We start with a nanobody of 115 residues and its target, a secreted protein, of which the sequence here may be a single domain.

The target: MPRNLCLIRPCLGLTTRIECEIRPLAGENGLWTLLCAAGMAGAQPTAIKAQGPFYGPFVAEGVLEAIADCLAQQGYVVADDPPIWQLHLQAELRRINGERTRNLGDFQFHPEP

The starting nanobody: QVQLVESGGALVQPGGSLRLSCAASGFTLSSYRSRWYRQAPGKEREWVAGMFRKSGITSYEDSVKGRFTISRDDARNTVYLQMNSLKPEDTAVYYCNVGNEGEYWGQGTQVTVSS

Here is the predicted structure of the unmutated complex.
């Protein structure tokens, strides 16, 4: 089950934004990832990172809670507006799923003879 | 004896409002992450909303954001789901879920949105 969190920190003239999603990985393997994008509000994200894989969404949720607690102490608050970087996070998820498929194939490489 | 008891499910017209309650006994709710899930007939159970322990930061599934609000009353050891602007697609059994590993579930309360 996807979960999302959008946090902003308004400062005079500047607003930083962090969007996170907890998403299942492809393959119905019980594995999950935490995807986060960071940048300035109204712009493209300047950083996109993934953590995981995790066994189950609740482990990922615990990691997200720790991040959210840290950001709240730095003055971030929950954004009221809808997520604006969902396509960027979806692209990162597709990249991770594609990379995992290729890496499994690479490990199974058979010599020519 | 750990118990979670949901209440507040009802039949309501589209555009209406309901407040669901989940009363916990046998443990302190604020020590754990809290969530609401729902399950429509023939569909998988889906996460709807969540609340973190310390910060009280809340998060919502996209289709309910702006309409639903999760909250907690620590004095009553109860978590709530305020549901506004209800739509027929919100029809489901709603489940309270508590625990850092999601280990406690209520039995569910039926919400039906129909004209």
């Amino acid at each position: 089950m996807p979960r999302n969190l959008c946090l902003i920190r308004p400062c005079l003239g500047l607003t930083t934004r962090i969007e996170c999603e907890i998403r299942p990985l492809a393959g119905e393997n019980g594995l999950w990832t935490l995807l986060c994008a960071a940048g300035m509000a109204g712009a493209q994200p300047t950083a996109i990172k993934a953590q995981g894989p995790f066994y189950g969404p609740f482990v990922a949720e615990g990691v997200l809670e720790a991040i959210a607690d840290c950001l709240a102490q730095q003055g971030y608050v929950v954004a009221d507006d809808p997520p604006i970087w969902q396509l960027h996070l979806q692209a990162e998820l597709r990249r991770i799923n594609g990379e995992r498929t290729r890496n499994l194939g690479d490990f199974q490489f058979h010599p020519e003879p | 004896q750990v118990q979670l008891v949901e209440s507040g499910g009802a039949l309501v017209q589209p555009g209406g409002s309901l407040r669901l309650s989940c009363a916990a006994s046998g443990f302190t709710l604020s020590s754990y992450r809290s969530r609401w899930y729902r399950q429509a007939p023939g569909k998988e159970r889906e996460w709807v909303a969540g609340m973190f322990r310390k910060s009280g930061i809340t998060s919502y599934e996209d289709s309910v954001k702006g309409r639903f609000t999760i909250s907690r009353d620590d004095a009553r050891n109860t978590v709530y789901l305020q549901m506004n602007s209800l739509k027929p697609e919100d029809t489901a059994v709603y489940y309270c879920n508590v625990g850092n590993e999601g280990e406690y579930w209520g039995q569910g309360t039926q919400v039906t949105v129909s004209s």

Every structure and outcome that follows is a model's prediction, plausible but never checked by measurement. Residues are numbered sequentially along each chain, not by an antibody scheme.

The nanobody sits against an acidic, helical face of the target. From CDR1, its R33 forms salt bridges with target E61 and E65, while its R35 pairs with E61 and leans on target F58. From CDR2, F52 rests against target L64, E65 and A68, R53 pairs with E65, and I57 meets target L5 and V78. The binder's framework also reaches the target's N-terminal stretch, through Y37, W47 and Y60. We compare each mutant with the working design, meaning the best one so far.

## S55R

With S55R, this binder is predicted to grip the target better. The serine, in CDR2, makes a hydrogen bond to target D69. Arginine turns that into a salt bridge and is long enough to lie against target A72 as well. A positive charge with this reach seems to suit the acidic helix, and we carry S55R forward.

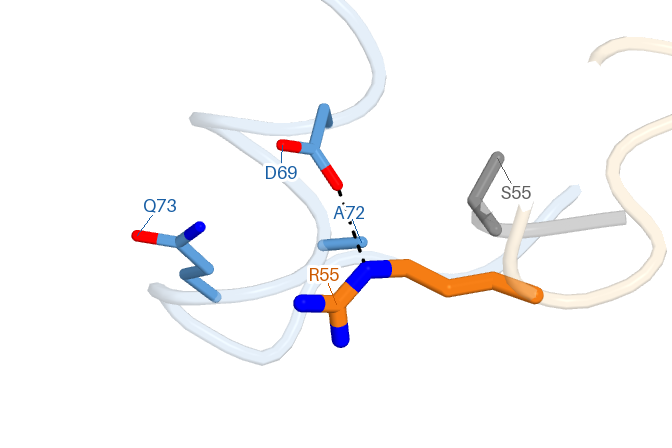
S55R beside target D69, A72 and Q73, with the old side chain in gray, the new one in orange and target residues in blue. Here and below, any dashes link polar atoms that lie close in one sampled model; some don't hold up in repeat predictions, and the text doesn't count them.

## R35S

The R35S variant is expected to engage the target far less strongly than the working design. Binder R35 sits near target R3, so removing it might look like relief from repulsion. But serine gives up the salt bridge to target E61 and the contact with F58, and binder R55 loses its bridge to D69. New contacts with target M1 apparently cannot make up the difference, so R35 stays.

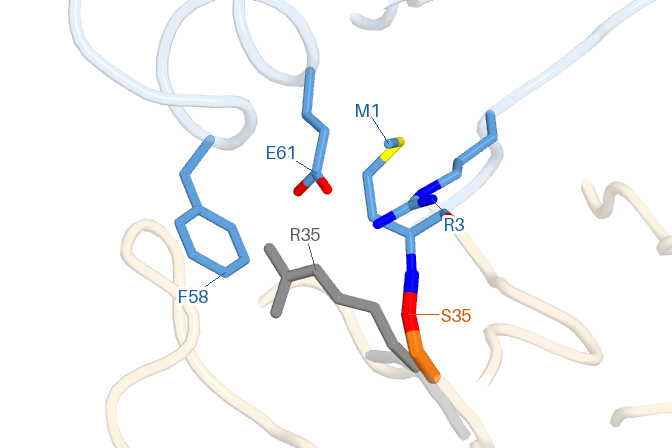
R35S with target M1, R3, F58 and E61.

## R55L and E101K

Per the model, R55L with E101K probably impairs recognition of the target. Leucine still reaches target A72 but cannot pair with D69, and the framework's hydrogen bonds to target R3 and N4 disappear. Binder position 101, in CDR3, only grazes target F58 with either charge. The lost salt bridge is a reasonable suspect, though we cannot separate the two substitutions, and we keep neither.

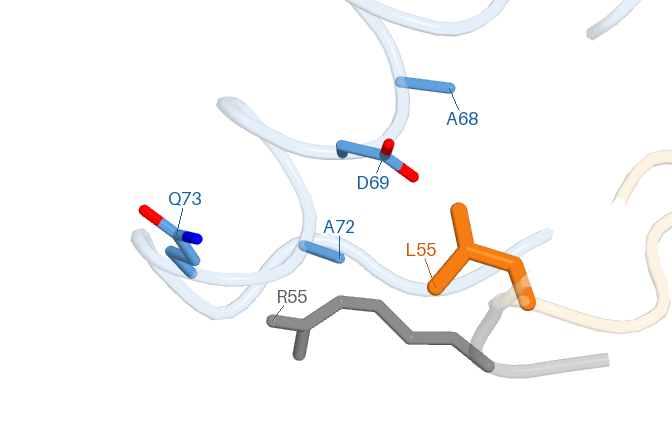
R55L with target A68, D69, A72 and Q73.

## R55T and E101D

Following R55T and E101D, this binder is predicted to bind less tightly. Threonine touches target D69, but offers it no opposite charge and no longer reaches A72. Aspartate at binder position 101 stays at the fringe of target F58. Again the loss may come from giving up arginine, although both positions change together. The working design stands.

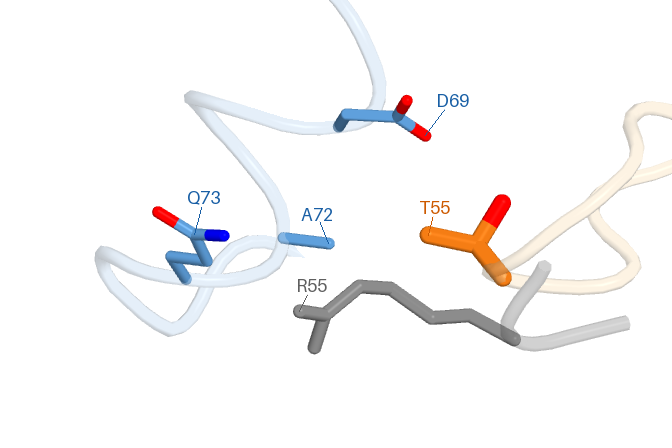
R55T with target D69, A72 and Q73.

## S59N

The sequence containing S59N binds, by prediction, about as tightly as the working design. This CDR2 serine only brushes target N4 and L5, whereas asparagine makes a hydrogen bond to the N4 backbone. Meanwhile, binder Y60 and D62 lose their hydrogen bonds to target N4 and Q86. It looks like an even trade, and we do not take it forward.

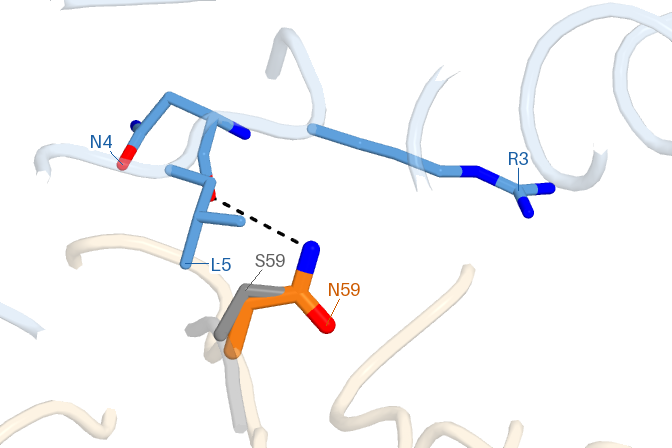
S59N with target R3, N4 and L5.

## R55W

With R55W, the modelled grip on the target is worse. Tryptophan lies against target D69 and A72 and even donates a hydrogen bond to D69, but the salt bridge is gone, as are the hydrogen bonds from binder Y60 and D62. Here position 55 changes alone, suggesting that bulk and a neutral hydrogen bond cannot replace arginine's charged tip. We keep R55.

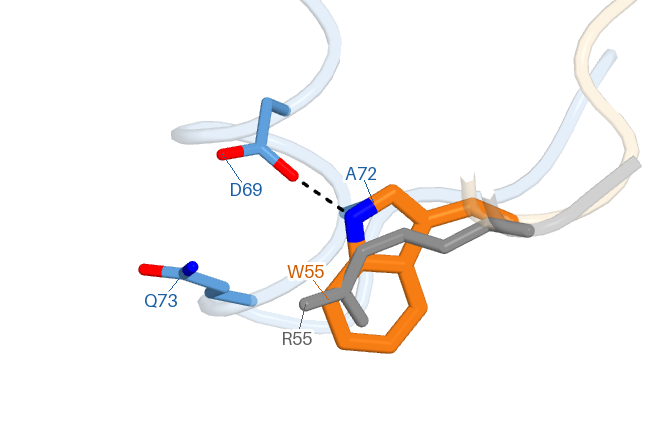
R55W with target D69, A72 and Q73.

## R33Q and R35Q

The variant with R33Q and R35Q is predicted to engage the target far less strongly. In the working design, these CDR1 arginines between them pair with target E61 and E65 and contact F58. Glutamine is polar and fairly long, but neutral, and the model can no longer place the binder reliably. The acidic patch probably needs its charged partners, so both arginines stay.

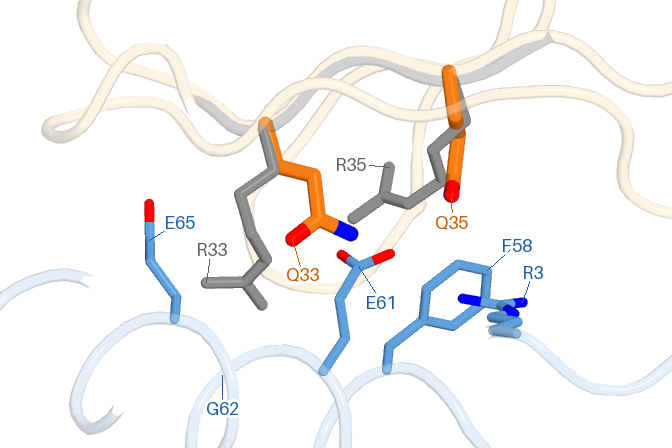
R33Q and R35Q laid onto the working design's pose, with target R3, F58, E61, G62 and E65.

## F52L and R55K

According to the model, F52L with R55K probably impairs recognition severely. The binder adopts a different pose, in which L52 meets target A68 and D69, leaving behind phenylalanine's contacts with L64 and E65. Binder K55 keeps a positive charge yet finds no lasting partner. Either substitution could be behind the rearrangement, and neither goes forward.

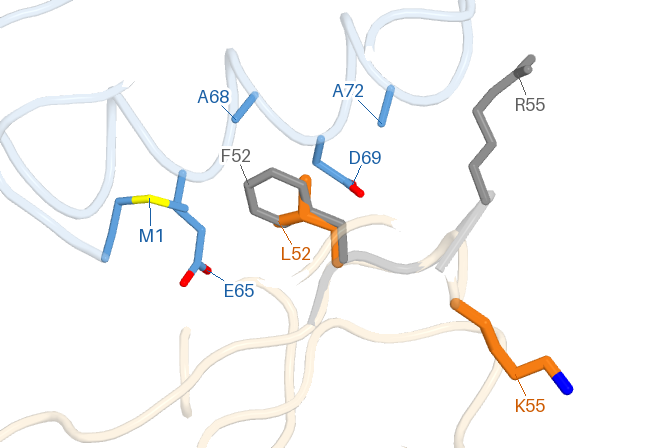
F52L and R55K, with the old binder laid onto the new pose, beside target M1, E65, A68, D69 and A72.

## F52E

Following F52E, the binder is expected to bind far less tightly. Phenylalanine offers a nonpolar surface to target L64, E65 and A68; with glutamate, no dependable binding arrangement emerges. The likely trouble is that we both remove that surface and bring a negative charge close to target E61 and E65. We set this mutant aside.

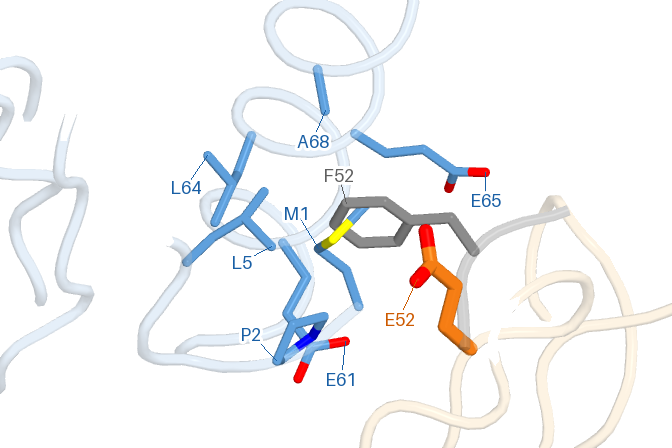
F52E with target M1, P2, L5, E61, L64, E65 and A68.

## R33Y and R35S

The sequence containing R33Y and R35S is predicted to bind much more loosely. Neither tyrosine nor serine can reproduce the arginines' salt bridges to the target's E61 and E65 patch, and the binder's placement becomes uncertain. Since R35S is already very costly alone, we learn little about tyrosine itself. The working design still carries only S55R.

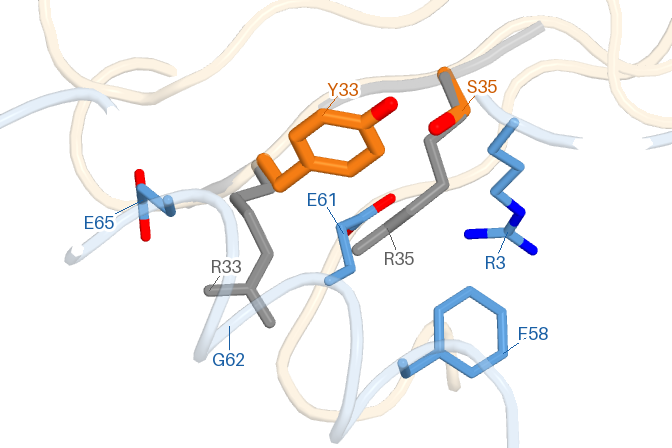
R33Y and R35S laid onto the working design's pose, with target R3, F58, E61, G62 and E65.

## F52M and S59D

With F52M and S59D, the computed grip on the target is better. The pose shifts, and the target's N-terminus becomes more involved. Methionine keeps the contacts with target E65 and A68, lets go of L64, and picks up M1 and P2. Where serine made only a glancing contact, aspartate nestles against target P2 and N4, with hydrogen bonds to the backbone of R3 and N4 and to the N4 side chain.

Binder S34 and M51 also form backbone hydrogen bonds with target M1, while binder R33 and R53 give up hydrogen bonds to the helix and I57 leaves target A68. Plausibly, flexible methionine accommodates the end of the target chain while aspartate accepts hydrogen bonds from its amides. We cannot credit either alone, and both join S55R in the working design.

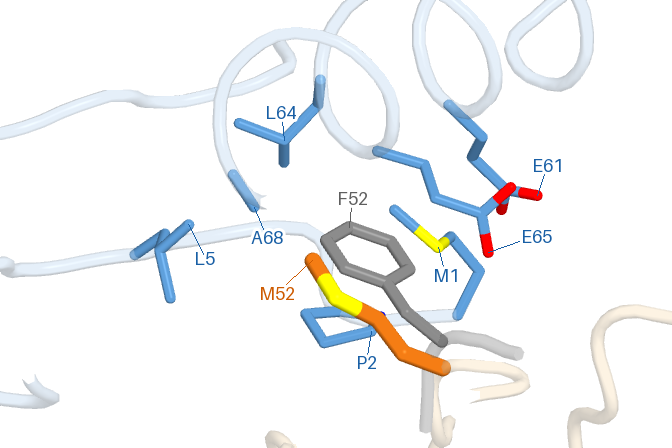
F52M with target M1, P2, L5, E61, L64, E65 and A68.

## I57N

The I57N variant is modelled as engaging the target far less strongly than our new working design. This CDR2 isoleucine makes a nonpolar contact with target V78. With polar asparagine there, the model finds no convincing way to seat the binder. That small hydrophobic contact may matter more than its size suggests, and I57 stays.

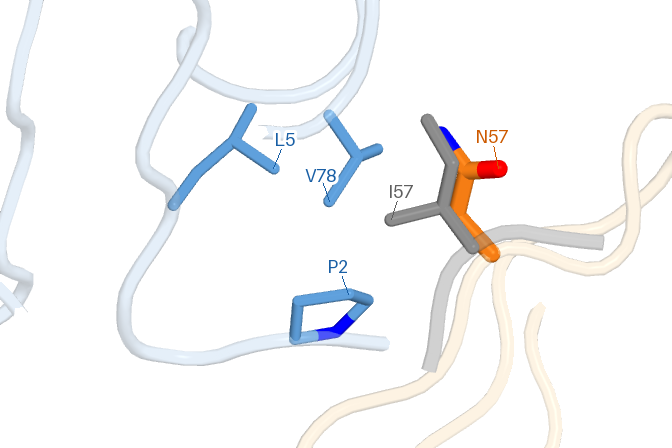
I57N laid onto the working design's pose, with target P2, L5 and V78.

## R35K

Per the model, R35K probably impairs recognition a great deal. Notice that lysine keeps the salt bridge to target E61. It loses arginine's close fit against F58 and E61, however, and touches target M1 instead, while binder M51 loses its backbone hydrogen bond to M1. Charge alone seems insufficient here; arginine's length and flat guanidinium group probably count too. We keep R35.

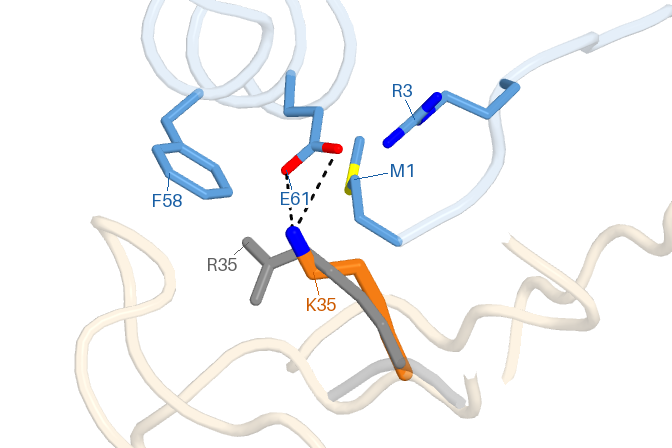
R35K with target M1, R3, F58 and E61.

## R35W and D59E

Following R35W and D59E, predicted binding is far weaker, and the binder has no well-defined position. Tryptophan cannot form arginine's salt bridge with target E61. Glutamate keeps aspartate's charge, but its extra carbon could misalign the hydrogen bonds to target R3 and N4. We cannot apportion the damage, and both substitutions are dropped.

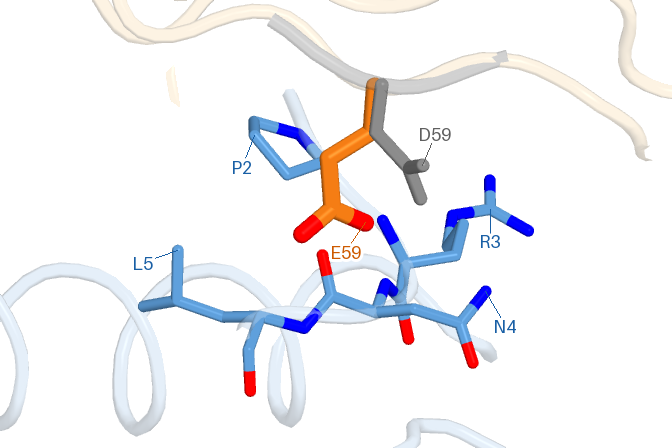
D59E laid onto the working design's pose, with target P2, R3, N4 and L5.

## R33N and D59S

The sequence containing R33N and D59S is expected to bind far more loosely. Asparagine lacks the charge that pairs with target E61 and E65, and serine replaces the aspartate that holds target R3 and N4. The model cannot settle on a placement, perhaps because the holds on the helix and the N-terminus are disturbed together. Neither substitution is kept.

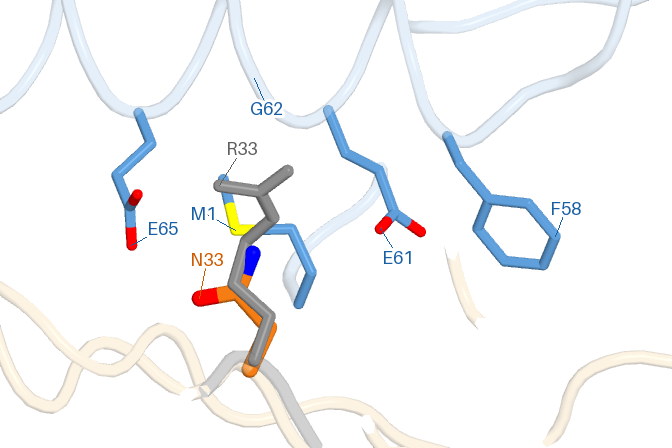
R33N laid onto the working design's pose, with target M1, F58, E61, G62 and E65.

## E101L

With E101L, this binder is predicted to grip the target far worse. The CDR3 glutamate only skims target F58, yet leucine leaves the model unsure where the binder belongs. The contacts do not explain this result. We keep E101.

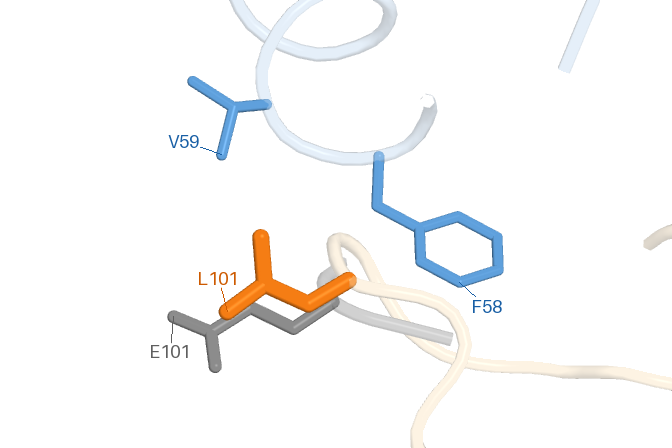
E101L laid onto the working design's pose, with target F58 and V59.

## K54Y and T58Y

The variant with K54Y and T58Y engages the target, in the model, far less strongly. Both CDR2 positions are peripheral: binder position 54 loses a faint contact with target D69, and position 58 just brushes target P2 before and after. Removing a positive charge near the acidic helix might contribute, but the contacts do not account for so large a loss. We keep neither tyrosine.

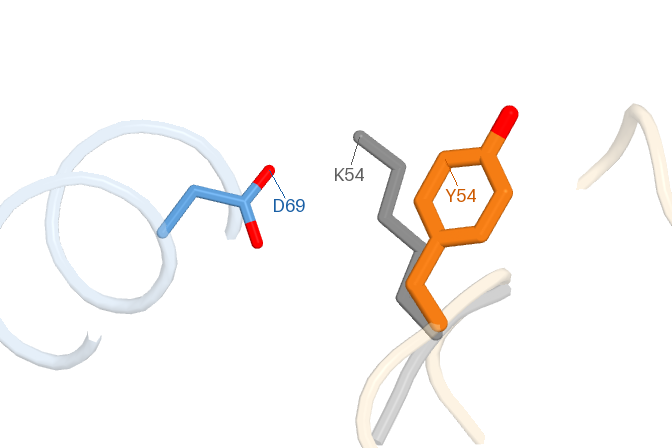
K54Y with target D69.

## What this target wants

The best design overall carries F52M, S55R and S59D. It is predicted to bind better than the starting nanobody, and the model is confident about its interface.

Its sequence: QVQLVESGGALVQPGGSLRLSCAASGFTLSSYRSRWYRQAPGKEREWVAGMMRKRGITDYEDSVKGRFTISRDDARNTVYLQMNSLKPEDTAVYYCNVGNEGEYWGQGTQVTVSS

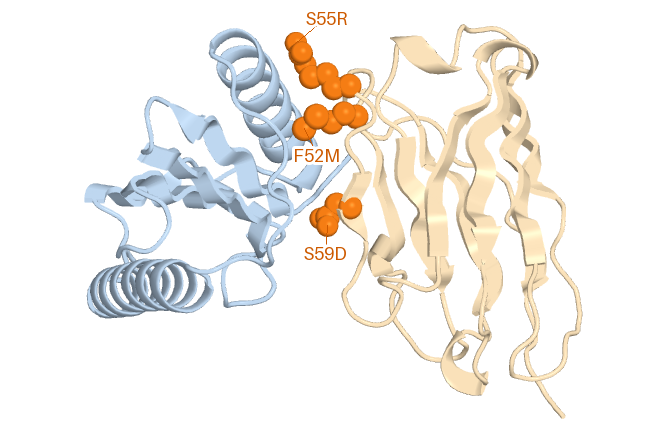
The whole final complex, with the target in pale blue, the binder in pale orange, and the side chains from F52M, S55R and S59D as orange spheres.

The predictions favor a binder that holds both the acidic helix and the N-terminal stretch. For the helix, they favor arginines at binder positions 33, 35 and 55, facing target E61, E65 and D69, with binder R53 in support. The case is clearest at 35, where even lysine falls well short, and at 55, where arginine outdoes serine and tryptophan. Position 33 changes only alongside other substitutions, so its role rests largely on its contacts.

Toward the N-terminus, the predictions favor flexible, nonpolar methionine at binder position 52 together with hydrogen-bond-accepting aspartate at 59, and a hydrophobic side chain at 57 against target V78. They argue against neutralizing the arginines, placing an acid at 52, making 57 polar, or putting tyrosines at both 54 and 58. They also favor leaving glutamate at 101, a reminder that a residue with little direct contact is not necessarily free to change.